Mutating a helical minibinder against an Opitutaceae XRE family regulator

This site, on an XRE family transcriptional regulator from Opitutaceae, sets an aromatic and aliphatic surface beside clusters of carboxylates. A binder has to cover the oily groups without stranding the charged ones away from water. All structures and binding effects here are predicted by computation, with no input from experiment.

Target: MSTAEQIKTRRESLGLDPKKMAVSLAMNEPSYWDLEGHDDELSDVAEFSQAIHLSQLLGVRLLALLEENFDYVKSRRLSFQDLHEMILRKISDGELKKDELSWDIDEFLEAPTIGFEYPILFLKLISPEVGFDWREVVAKYEDSELGWPKLE

Starting binder, the first incumbent: SEELIRALEEALEDVLEQIKELIRDLVPALRPGGSRSVFPRFAAAFRTLFDQRKSVKRALRRARQ

Backbone model:
């Protein structure tokens, strides 16, 4: 089932009004209809904060909405603690040296230019440039209260 | 028209390439110990480019109807 079809089907199964969805996501109704009408709207246009909020309203993982192959996204979620433990294990095993890390993932997620106001497309483009899989970045945010700083 | 659709497709690709170029300019500032003072300028530029891409995508959808 495509991304747009999943959004529509899940909203309908929950009995939620599209106007109510648009209000909850702080977007106008035409923008909400684009989410249910175009498979690339969620990753390419919606702000990262809106995509996270949509996944919470629909009760589904954001990565599950974003992937065409649903089985691919059934891999376990990585929490921040899981990722930290993986890095420590690789250092302990000699597979990764501490001084070879060019980035701390927390520092990456806190950079002002990676704010919630940009589409997930930004994460898809920048994550490889700094040595991260964008899926791990999204999963870390989903699993951690230490995700993106909230705007006040 | 077919000409409008082609022009909008080219504009969409042009904006995407500008985003990629800006990311390459940003990466050194994101390294550990990098200067954070440049971030507001990059943030404004990314906002502009993503808004432009959004506008072009919507115009393209209308043109294809």
């Amino acid at each position: 089932m495509s991304t747009a079809e999943q959004i529509k089907t899940r909203r309908e199964s929950l009995g939620l009004d599209p106007k109510k969805m648009a209000v909850s996501l702080a977007m106008n109704e035409p923008s909400y209809w684009d989410l249910e009408g175009h498979d690339d709207e969620l990753s390419d246009v919606a702000e990262f904060s809106q995509a996270i909020h949509l996944s919470q309203l629909l009760g589904v993982r954001l990565l599950a909405l974003l992937e065409e192959n649903f089985d691919y996204v059934k891999s376990r979620r990585l929490s921040f603690q899981d990722l930290h433990e993986m890095i420590l294990r690789k250092i302990s095993d000699g597979e990764l040296k501490k001084d070879e890390l060019s980035w701390d993932i927390d520092e990456f997620l806190e950079a002002p230019t990676i704010g919630f106001e940009y589409p997930i497309l930004f994460l898809k483009l920048i994550s490889p440039e700094v040595g991260f899989d964008w899926r791990e970045v999204v999963a870390k945010y989903e699993d951690s209260e230490l995700g993106w700083p909230k705007l006040e | 028209s077919e000409e409008l659709i082609r022009a909008l497709e080219e504009a969409l690709e042009d904006v995407l390439e500008q985003i990629k170029e800006l990311i390459r300019d940003l990466v050194p500032a994101l390294r550990p110990g990098g200067s954070r003072s440049v971030f507001p300028r990059f943030a404004a530029a990314f906002r502009t480019l993503f808004d432009q891409r959004k506008s072009v995508k919507r115009a393209l959808r209308r043109a294809r109807q």

1. Binder Ile23 to Val with Arg36 to Ala ranks far worse. In the incumbent, Ile23 on helix 1 rests against target Phe122, Leu125 and Ile126, while Arg36 on helix 2 pairs with target Glu107. The mutant has no reliable docked structure, so reduced hydrophobic contact and a missing charge are only candidate explanations.

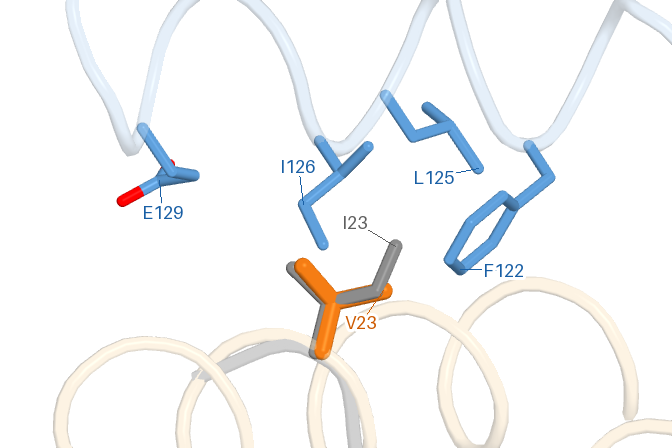
Ile23 to Val, overlaid on the incumbent's pose near target Phe122, Leu125 and Ile126, with the old side chain gray, the new one orange and target residues blue. Dashes in these pictures mark polar contacts in a single prediction; only those that persist from model to model count as bonds in the text.

2. Predicted affinity falls sharply with binder Ile23 to Arg and Ala43 to Ile, and placement becomes uncertain. Arginine would bring charge into the oily patch around target Phe122. Isoleucine adds branching where the helix 2 backbone hydrogen-bonds to target Tyr118. Either could be responsible.

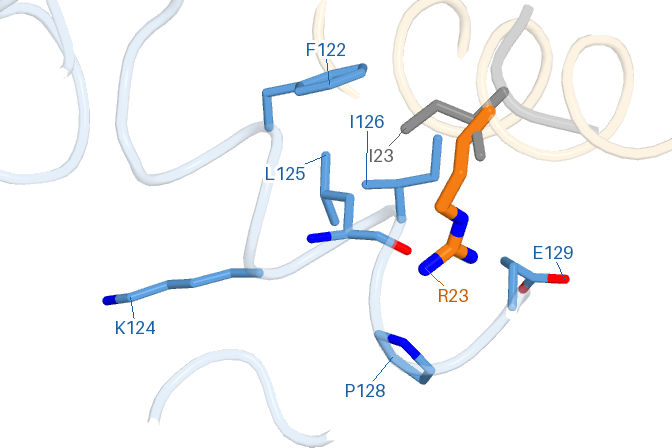
Ile23 to Arg, overlaid on the incumbent's pose beside target Phe122, Leu125 and Ile126.

3. Binder Arg31 to Leu with Phe42 to Leu is predicted to be tolerated, ranking about level. Loop residue Arg31 only grazes target Ser102 and Trp103, whereas leucine settles against Met86, Ile87 and Trp103. Binder position 42 stays marginal to target Tyr118, and binder Leu26 gains contact with target Phe122 and Ile126. The added packing brings no evident benefit, and the incumbent stays.

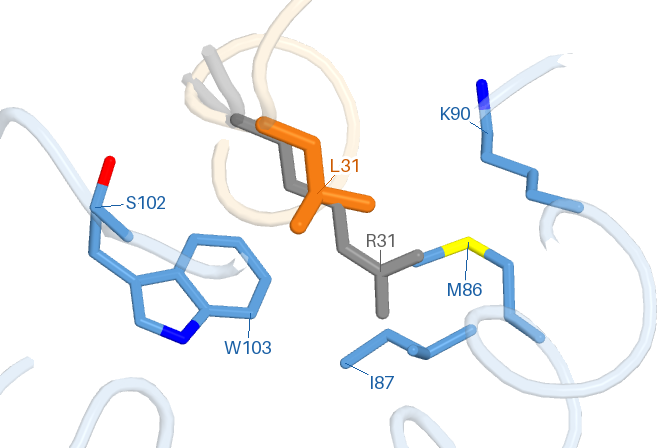
Arg31 to Leu near target Met86, Ile87 and Trp103, with the old binder overlaid on the new pose.

4. Binder Ala43 to Arg with Phe46 to Leu ranks better. Arg43 keeps the backbone hydrogen bond to target Tyr118, and adds packing on Ile114 and a salt bridge to Glu117. Leu46 meets target Tyr118 and Phe122, as phenylalanine does. The new ion pair plausibly helps, though the mutations are not separated. Both enter the incumbent.

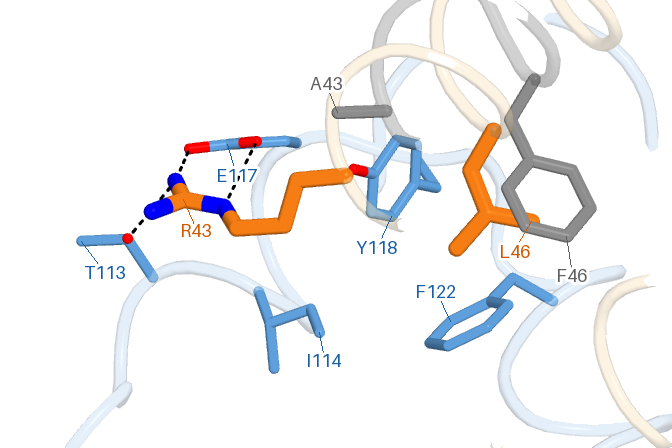
Ala43 to Arg and Phe46 to Leu, with target Ile114, Glu117, Tyr118 and Phe122.

5. Binder Ile23 to Ala with Phe50 to Glu is predicted to be very damaging, and no dependable pose emerges. Phe50 on helix 2 normally covers target Tyr118, Pro119, Leu121 and Phe122. A carboxylate there would be costly to strip of water, while alanine probably leaves the neighboring patch underfilled.

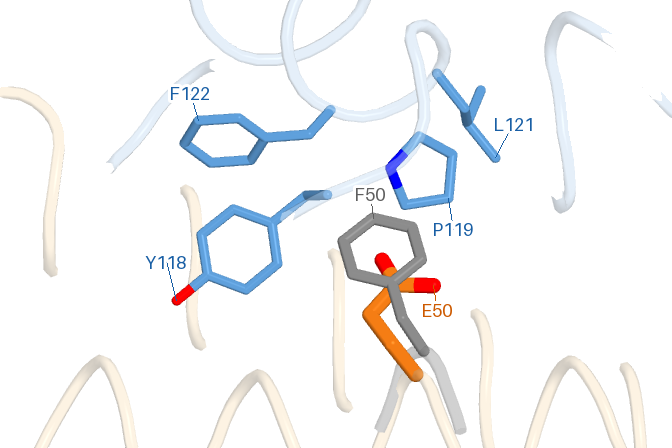
Phe50 to Glu, overlaid on the incumbent's pose against target Tyr118, Pro119, Leu121 and Phe122.

6. With binder Arg36 to Pro and Lys57 to Ala, predicted affinity falls. The incumbent's Arg36 pairs with target Asp104 and Glu107; its Lys57, further along helix 2, pairs with target Asp40 and lies against Val45. Neither replacement holds a stable contact. The lost interactions may explain the decline, and proline could also disturb the helix.

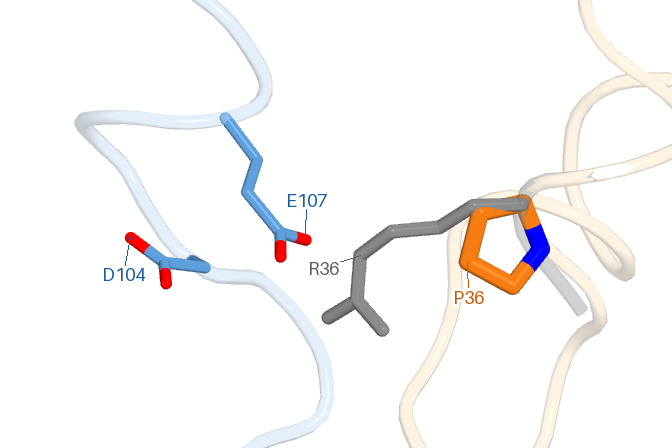
Arg36 to Pro, beside target Asp104 and Glu107.

7. Binder Ala7 to Leu with Arg43 to Ala ranks worse. Position 7 on helix 1 has no persistent target contact in either form. Ala43 retains packing on target Ile114 and the backbone bond to Tyr118, but cannot pair with Glu117. This points to the salt bridge, although an indirect effect of Leu7 remains possible.

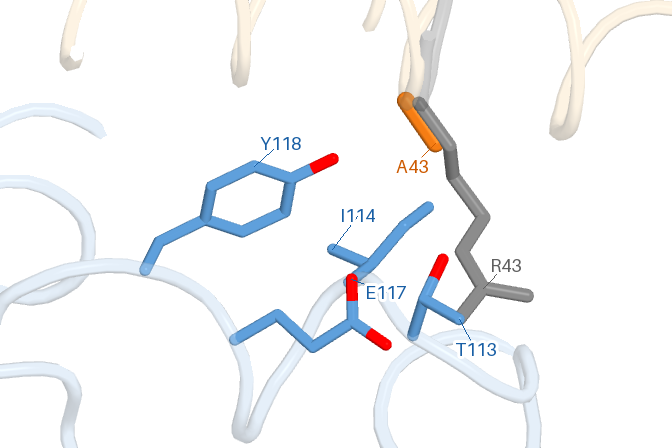
Arg43 to Ala, with target Ile114, Glu117 and Tyr118.

8. Binder Lys20 to Ile with Leu46 to Trp lowers predicted affinity greatly. Position 20 on helix 1 still meets target Leu125, and tryptophan adds Pro119 to its neighbors Tyr118 and Phe122. Binder Arg24, Arg31 and Phe42 gain contacts with target Glu129, Ser102 and Tyr118, respectively. However, binder Arg43 loses its backbone bond to target Tyr118, and binder Phe50 leaves target Tyr118 and Leu121. The bulky indole may be prying helix 2 out of position.

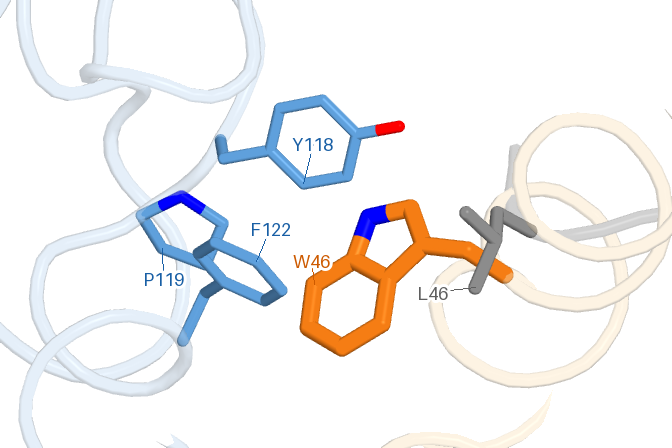
Leu46 to Trp, among target Tyr118, Pro119 and Phe122.

9. The mutant carrying binder Leu30 to Lys and Leu46 to Ile ranks far worse, without a trustworthy pose. Leu30 on helix 1 normally nestles against target Trp103 and Phe108, where a charge could be hard to bury. Isoleucine preserves size at 46, but its branch near the backbone may fit target Tyr118 and Phe122 poorly.

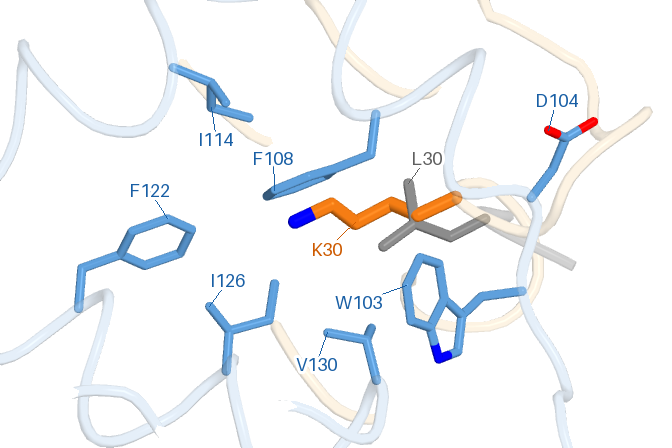
Leu30 to Lys, overlaid on the incumbent's pose near target Trp103 and Phe108.

10. Binder Arg31 to Asp with Leu46 to Gly is predicted to be severely damaging, leaving the docking unresolved. The incumbent's Arg31 lies against target Trp103, and aspartate would add negative charge near an acidic surface. Glycine removes the side chain covering target Tyr118 and Phe122 and may loosen helix 2.

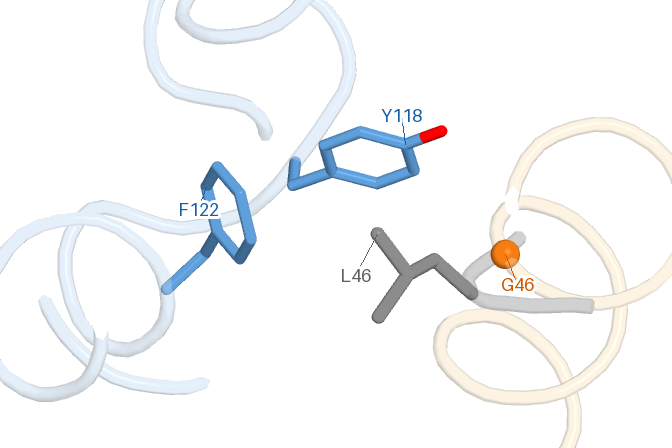
Leu46 to Gly, overlaid on the incumbent's pose beside target Tyr118 and Phe122.

11. Predicted affinity drops steeply for binder Leu30 to Val with Leu46 to Gln. Valine merely brushes target Trp103 and Thr113, giving up leucine's packing on Trp103 and Phe108. Glutamine still meets target Tyr118 and Phe122, but presents a polar amide to their rings. Binder Arg61 also loses its salt bridge to target Asp34. Poorer nonpolar burial is a likely cause.

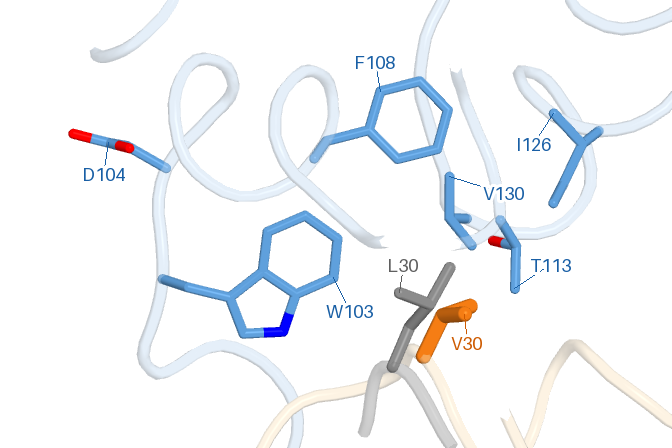
Leu30 to Val, with target Trp103, Phe108 and Thr113.

12. Binder Arg36 to Asn with Arg43 to Met ranks far worse and cannot be placed with confidence. These neutral side chains cannot reproduce the incumbent's salt bridges, from 36 to target Asp104 and Glu107 and from 43 to Glu117. Methionine might preserve packing on target Ile114, so lost charge pairing seems the likelier problem.

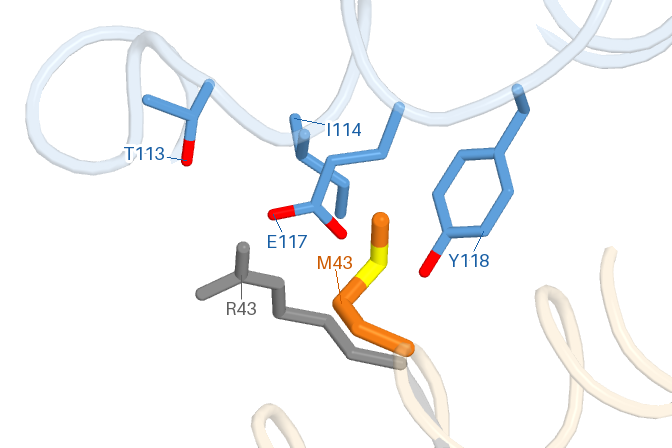
Arg43 to Met, overlaid on the incumbent's pose near target Ile114, Glu117 and Tyr118.

13. Binder Lys54 to Leu with Lys57 to Gln is predicted to be strongly damaging, with no convincing complex. Both helix 2 lysines lie against target Val45, and Lys57 also pairs with Asp40. Removing both charges may weaken attraction to this acidic loop, but neither mutation can be singled out.

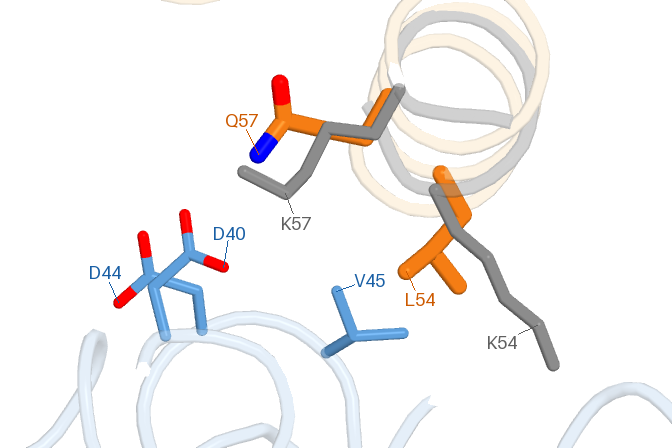
Lys54 to Leu and Lys57 to Gln, overlaid on the incumbent's pose by target Asp40, Asp44 and Val45.

14. Binder Lys20 to Gly with Arg47 to Glu ranks far worse. Glycine gives up contact with target Leu125 and may destabilize helix 1. On helix 2, Arg47 pairs with target Glu47 and hydrogen-bonds to the backbone of Glu117. Its replacement instead sits near the like charge of target Glu117, suggesting repulsion.

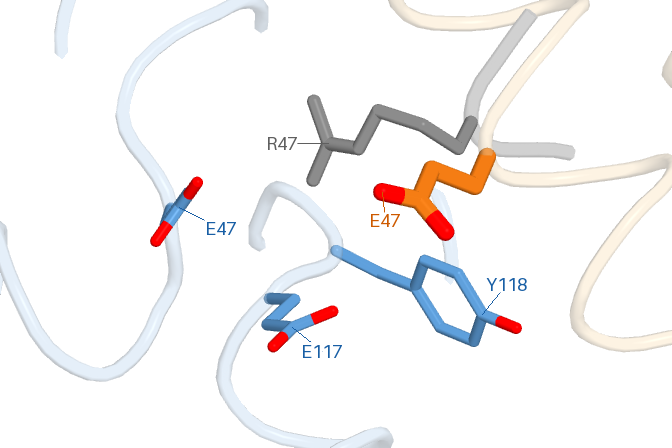
Binder Arg47 to Glu, with target Glu47, Glu117 and Tyr118.

15. Predicted affinity rises with binder Arg47 to His and Lys57 to Ile. Histidine gives up arginine's polar bonds and only skims target Tyr118. Isoleucine forfeits the salt bridge to target Asp40, making just light contact with Asp40, Asp44 and Val45. Binder Arg58 also loses its hydrogen bond to target Ser31. These contacts do not explain the gain. Both mutations join the incumbent.

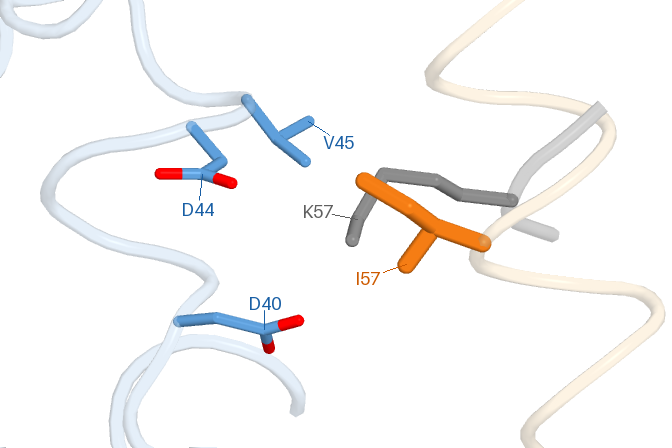
Lys57 to Ile, beside target Asp40, Asp44 and Val45.

16. Binder Ile23 to Ala with Ile57 to Glu ranks far worse, and its pose is uncertain. Alanine would withdraw packing from target Phe122, Leu125 and Ile126. Glutamate would turn a light, neutral contact into a negative charge beside target Asp40 and Asp44. Both could contribute.

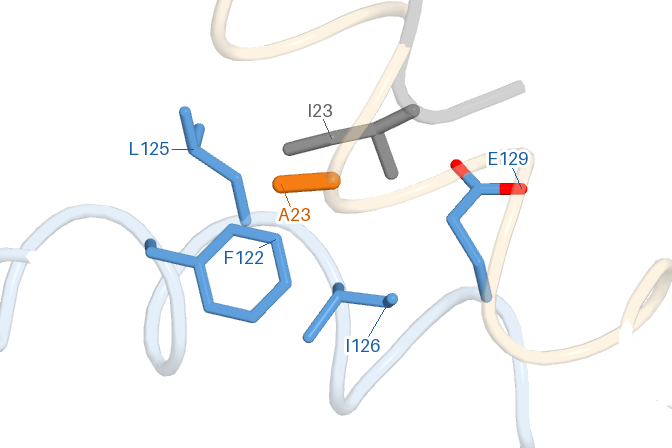
Ile23 to Ala, overlaid on the incumbent's pose near target Phe122, Leu125 and Ile126.

The best design overall is mutant 15, which carries Ala43 to Arg, Phe46 to Leu, Arg47 to His and Lys57 to Ile. It ranks far better than the start, and its interface is modelled with confidence.

Final binder: SEELIRALEEALEDVLEQIKELIRDLVPALRPGGSRSVFPRFRAALHTLFDQRKSVIRALRRARQ

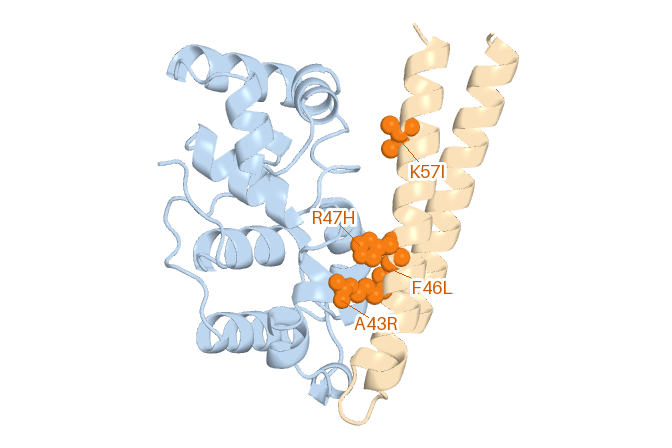
The whole final complex, with the target pale blue, the binder pale orange and side chains differing from the start as orange spheres.

The predictions favor a closely fitted hydrophobic center. Binder Ile23 covers target Phe122, Leu125 and Ile126; binder Leu46 and Phe50 share target Tyr118 and Phe122; and binder Val27, Leu30 and Pro32 gather around target Trp103. Position 46 accommodates leucine or phenylalanine.

Around this center, they favor arginines facing carboxylates: binder Arg36 with target Glu107, Arg43 with Glu117, Arg53 with Asp44, and Arg58 and Arg61 with the Asp34 and Glu41 cluster. The last three arginines are never mutated, so their case rests on modelled contacts. Binder Lys20 and Lys54 add packing on target Leu125 and Val45. Some salt bridges appear dispensable, since histidine at binder 47 and isoleucine at 57 are predicted to be advantageous together.

Because every mutant pairs two changes, the warnings are inferences. The predictions argue against smaller or charged residues at binder 23 and 30; tryptophan, isoleucine, glycine or glutamine at 46; loss of arginine at 36 or 43; and acidic side chains at 31, 47, 50 or 57.